Designing a minibinder for a PTS sugar transporter subunit

Our target is PTS sugar transporter subunit IIA from Symbiobacterium.

The target sequence is: MSIQDLISPETVTLDLKARTPEEAMAELGSLLVKSGAVTDLPTYLQAVKAREALGTTAVGFGVAIPHGKSGAVSRAAVAFGRSRGTVQWESLDGEPVRMVFLIAAPDGAHDLHLKALSQLARLLMHEEVRTKLLAAENPVDVVNALR

Our starting minibinder is: SEEDEEAREERIERQLDELLLIVDFLEREAEIIIKETGDEELKKKFLKEIEEQEYDFLDELANQ

Every structure and binding outcome we discuss comes from computation, and none has been measured.

Round one makes the replacements E18Y and L42I, and the predicted affinity trails that of the starting design, our incumbent. On the binder's first helix, Y18 still rests against the target's F61 but cannot keep the glutamate's salt bridge to R130. On the second helix, L42 nestles against the target's H110, D111 and L114, whereas I42 only grazes the latter two. Either loss could matter.

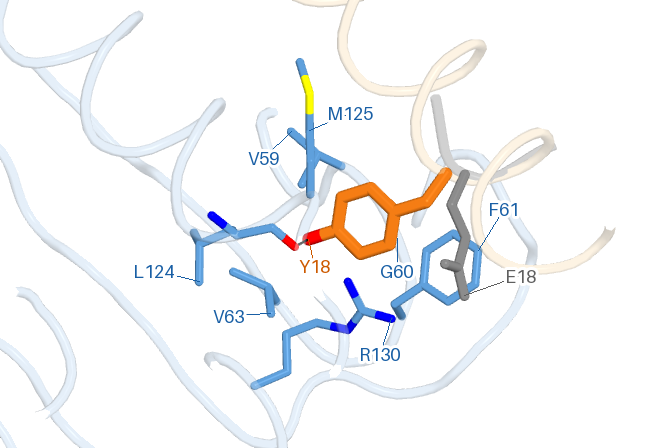
E18Y near the target's F61, M125 and R130, with the old side chain gray, the new one orange and target residues blue. In every panel, a dashed line is a polar contact in that particular model; the text follows the consensus of the predictions, so the two can differ.

Round two introduces E29K and E60A, and we expect binding to weaken sharply. The binder's E29 forms a salt bridge with the target's R51 and a hydrogen bond with H67, while E60 hydrogen-bonds to the target's H126. The variant cannot be placed reliably. Putting a positive lysine beside an arginine is a plausible culprit, though the alanine also gives up a bond.

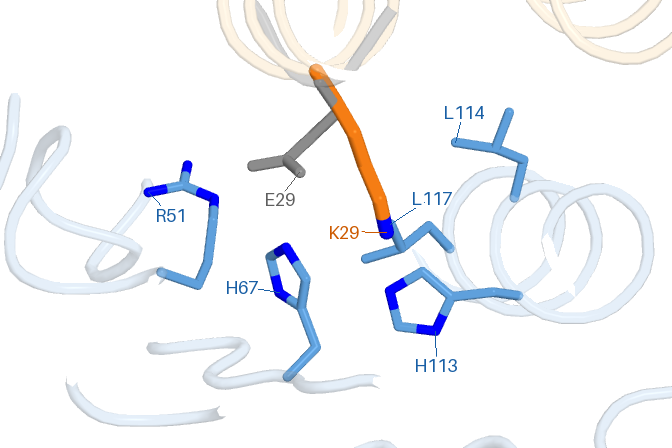
E29K laid onto the earlier design's pose, near the target's R51, H67 and L117.

Round three brings I32R and F46W, which on this prediction would make binding much weaker. R32 keeps the isoleucine's contacts with the target's R51 and L54, but brings like charges together. The bulkier W46 gains a hydrogen bond to the target's D111, yet the binder's F25 and E29 lose touch with the target's L117. Repulsion, crowding or both may be unsettling the first helix.

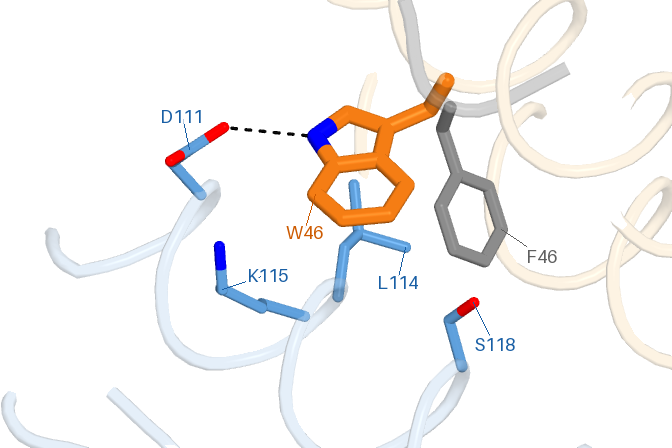
F46W beside the target's D111, L114, K115 and S118.

Round four tries E60K alone, and next to the incumbent this variant is predicted to bind about equally well. The hydrogen bond to the target's H126 gives way to a glancing contact, so that bond seems to contribute little. This sharpens our suspicion of E29K in round two. We keep the incumbent.

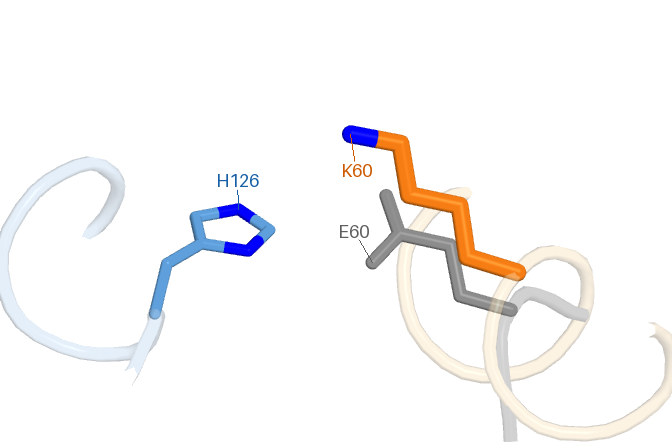
E60K beside the target's H126.

Round five combines E29H and I32W, and binding-wise the modelled variant is severely impaired. No trustworthy arrangement of the complex emerges. Histidine lacks the negative charge that paired with the target's R51, and tryptophan asks for much more room where isoleucine met R51 and L54. We cannot separate the two effects.

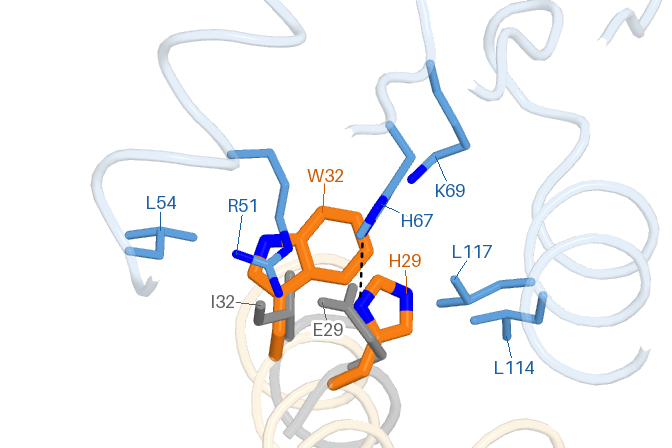
E29H and I32W near the target's R51, L54, H67 and K69.

Round six tests L42Y, whose computed affinity falls below the incumbent's. Tyrosine keeps the leucine's neighbours on the target, H110, D111 and L114, and even adds hydrogen bonds to the backbone of H110 and D111. Meanwhile, the binder's F25 loses the target's I65, as it also does in round one. Perhaps leucine's shape seats the binder better than extra bonds can.

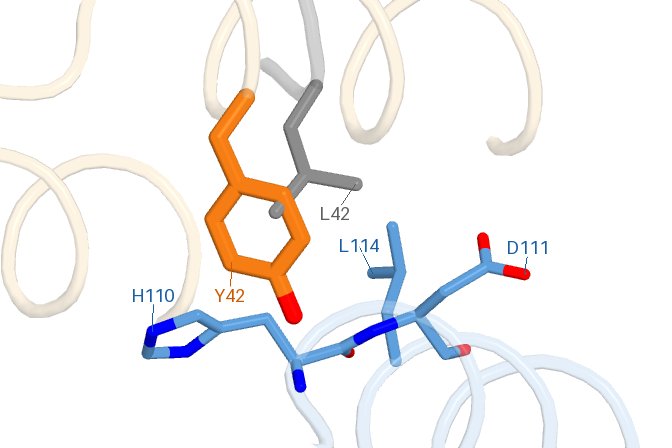
L42Y beside the target's H110, D111 and L114.

In round seven, if we introduce F25H and L42I, binding is expected to weaken greatly. The binder's F25 sits in a largely hydrophobic patch formed by the target's T57, V59, I65, H67 and L117, where a smaller, more polar ring should be a poor substitute. The prediction no longer settles on a binding mode. Since the complex still holds together with L42I in round one, I suspect the histidine.

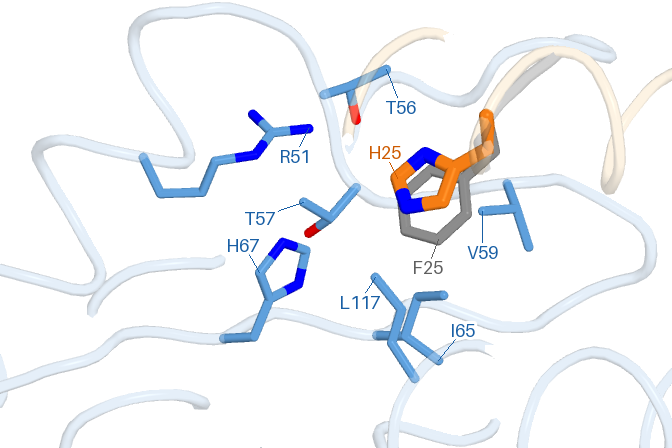
F25H among the target's T57, V59, I65, H67 and L117.

Round eight pairs L21N with E29D, and on this prediction binding would be stronger. N21 stays against the target's L92 but lets go of D93. Aspartate, though shorter than glutamate, keeps the salt bridge to the target's R51 and the hydrogen bond to H67. The binder's R28 now bonds to the backbone of the target's L54, despite nearing the positive R51, and the binder's I33 reaches the target's H110. The helix may be sitting more snugly. Both replacements go into the new incumbent.

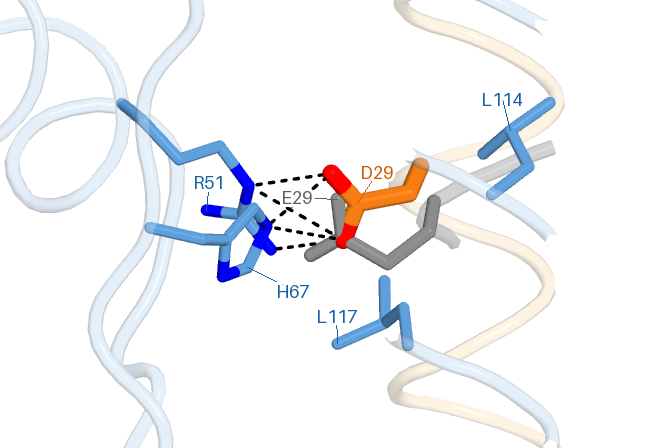
E29D near the target's R51, H67, L114 and L117.

Round nine takes I33M and L42G, and next to that incumbent the variant is modelled to bind worse. M33 touches the target's H110 and L114 just as isoleucine did. Glycine, however, has no side chain to fill the leucine's place, and the binder's nearby K45 loses its salt bridge to the target's D111. Lost packing at position 42 is the likelier explanation, and glycine also tends to loosen helices.

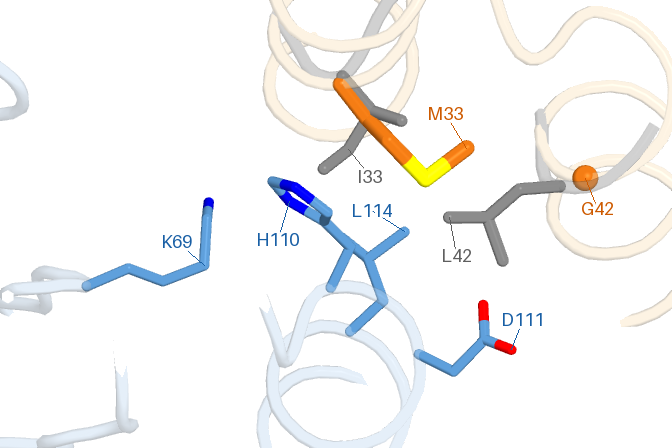
I33M and L42G near the target's H110, D111 and L114.

Round ten makes D29L and K45N, and predicted binding is heavily impaired. Each replacement removes a charged partner: the binder's D29 pairs with the target's R51, and its K45 with the target's D111. Neither neutral substitute can form a salt bridge, and we get no dependable model of the complex to tell us which loss counts more.

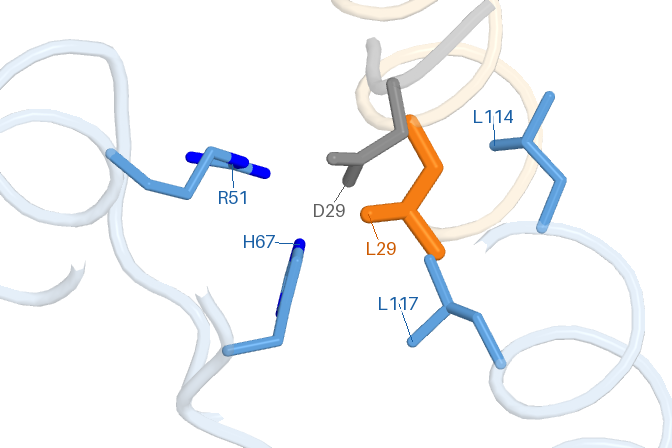
D29L laid onto the earlier design's pose, near the target's R51, H67 and L117.

Round eleven brings I22M and R28K, and the predicted affinity exceeds the incumbent's. M22 covers the same hydrophobic target residues as isoleucine, V59, F61, A121 and M125, and its flexible chain may fit them better. K28 keeps the hydrogen bond to the backbone of the target's L54 without arginine's close approach to R51. The binder's E49 also gains a hydrogen bond to the target's S118. We carry both forward, without knowing how the credit divides.

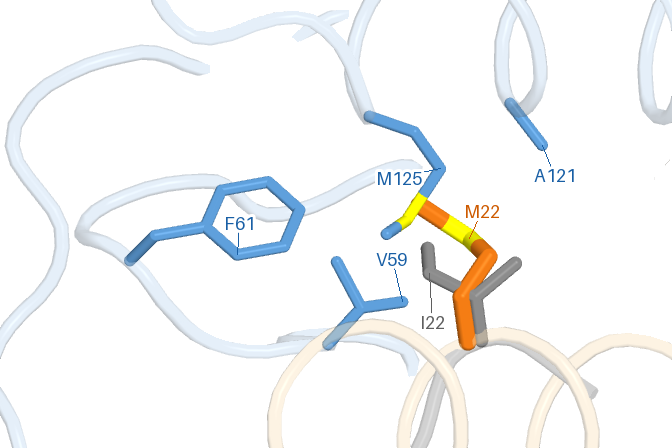
I22M among the target's V59, F61, A121 and M125.

In round twelve, if F25Q and I32Q go in, we expect far weaker binding. Both trade a hydrophobic side chain for a polar amide, one in the patch around the target's V59, I65 and L117, the other against R51 and L54. The binder's placement becomes uncertain, as it does with F25H, which fits a need for nonpolar packing along this helix.

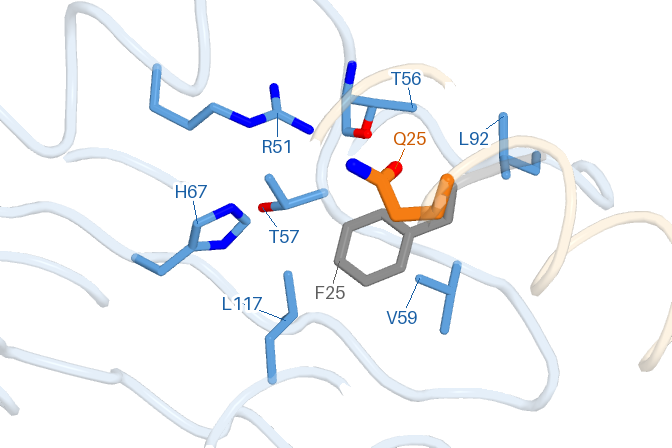
F25Q laid onto the earlier design's pose, near the target's T57, V59, H67 and L117.

Round thirteen changes one residue, Q53L, and this prediction makes binding stronger. On the second helix, glutamine hydrogen-bonds to the backbone of the target's S118 and leans on R122. Leucine gives up that bond, keeps R122 and adds contact with A121. So here nonpolar packing appears to be worth more than a hydrogen bond. L53 joins the incumbent.

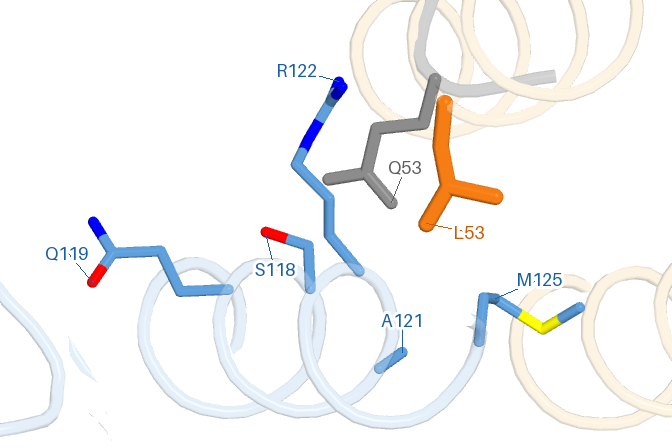
Q53L near the target's S118, A121, R122 and M125.

Round fourteen tries L26H and D29Q, and next to the incumbent the variant is predicted to bind far worse. The binder's L26 lies against the target's L117 and A121, a nonpolar surface with little to offer histidine. Glutamine at 29 could still make hydrogen bonds, but has no charge for the target's R51. With no convincing structure for the variant, both explanations remain inferences.

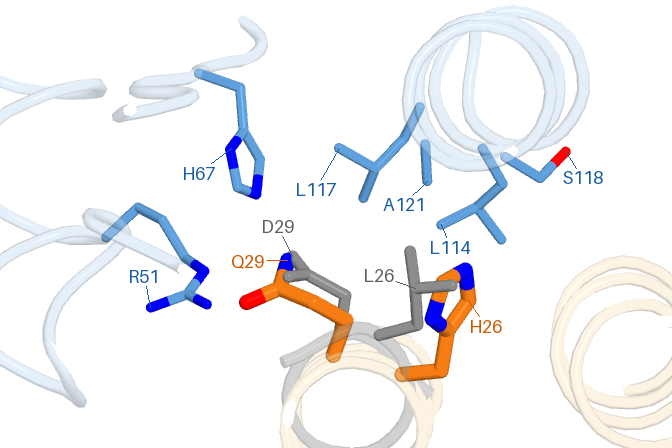
D29Q and L26H laid onto the earlier design's pose, near the target's R51, H67, L117 and A121.

Round fifteen combines I33T and K43R, and binding-wise the computed result is essentially unchanged. The smaller T33 keeps the target's L114 but loses H110, while neither lysine nor arginine at 43 engages the target consistently. The salt bridge from the binder's E49 to the target's K115 also disappears. These contacts seem dispensable, and the incumbent stays.

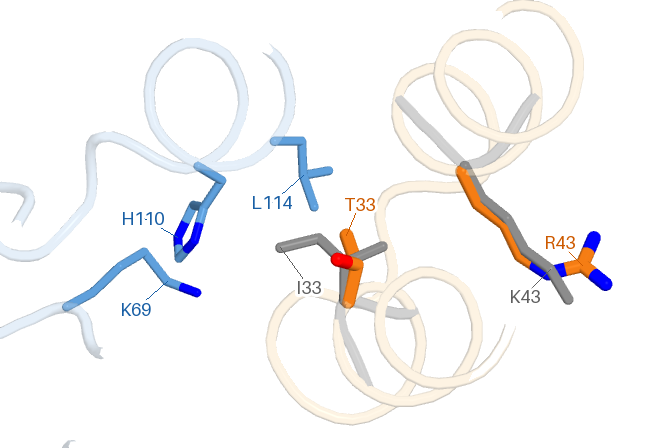
I33T and K43R, shown with the target's K69, H110 and L114.

Round sixteen makes R14Q and L53G, and the predicted affinity trails the incumbent's. Q14 loses the arginine's salt bridge to the target's E127, although the binder's R11 steps in to form one. G53 leaves the target's A121 and only brushes R122. Given that compensation and round thirteen, the missing leucine is the more likely cause.

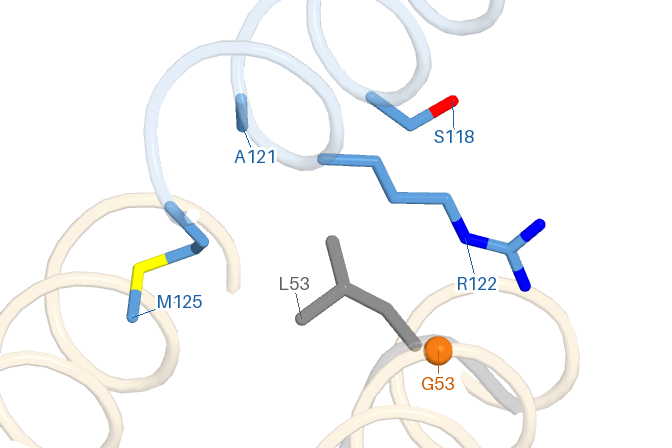
L53G near the target's S118, A121, R122 and M125.

Our best design is therefore the incumbent from round thirteen, carrying L21N, I22M, K28 in place of R28, E29D and Q53L. Its interface is modelled with confidence, and it is predicted to bind far better than the starting design.

Its sequence is: SEEDEEAREERIERQLDELLNMVDFLEKDAEIIIKETGDEELKKKFLKEIEELEYDFLDELANQ

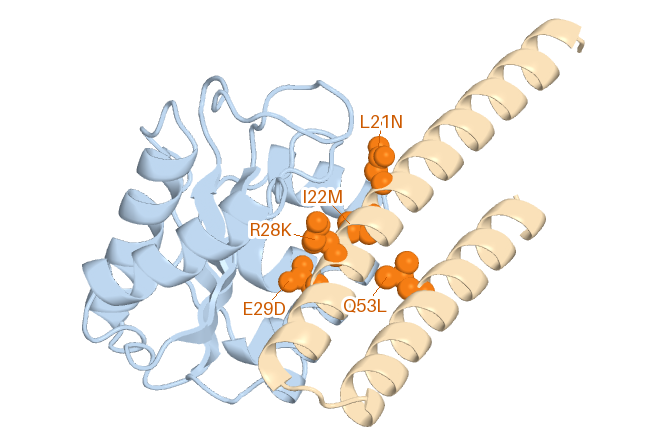
The final complex, with the target pale blue, the binder pale orange and side chains that differ from the start as orange spheres.

So what does this target want? The predictions favor a hydrophobic face on the binder's first helix: methionine at 22 against the target's V59, A121 and M125, phenylalanine at 25 in the patch around I65 and L117, leucine at 26, and isoleucine at 32. They also favor an acid at 29, aspartate in our best design, facing the target's R51 and H67. Every variant without that acid fares far worse in the models, though each carries another replacement too.

On the second helix, the predictions favor leucine at 42, against the target's H110, D111 and L114, and leucine at 53, against A121 and R122. The best design also keeps salt bridges from its E18 and K45 to the target's R130 and D111, though neither is tested alone. Binder positions 33, 43 and 60 look more forgiving.

The models caution against polar side chains at 25 and 26, positive charge close to the target's R51, and glycine in place of either second-helix leucine. They also discourage bulky rings at 42 or 46 for the sake of a hydrogen bond: on this surface, fit appears to count for more.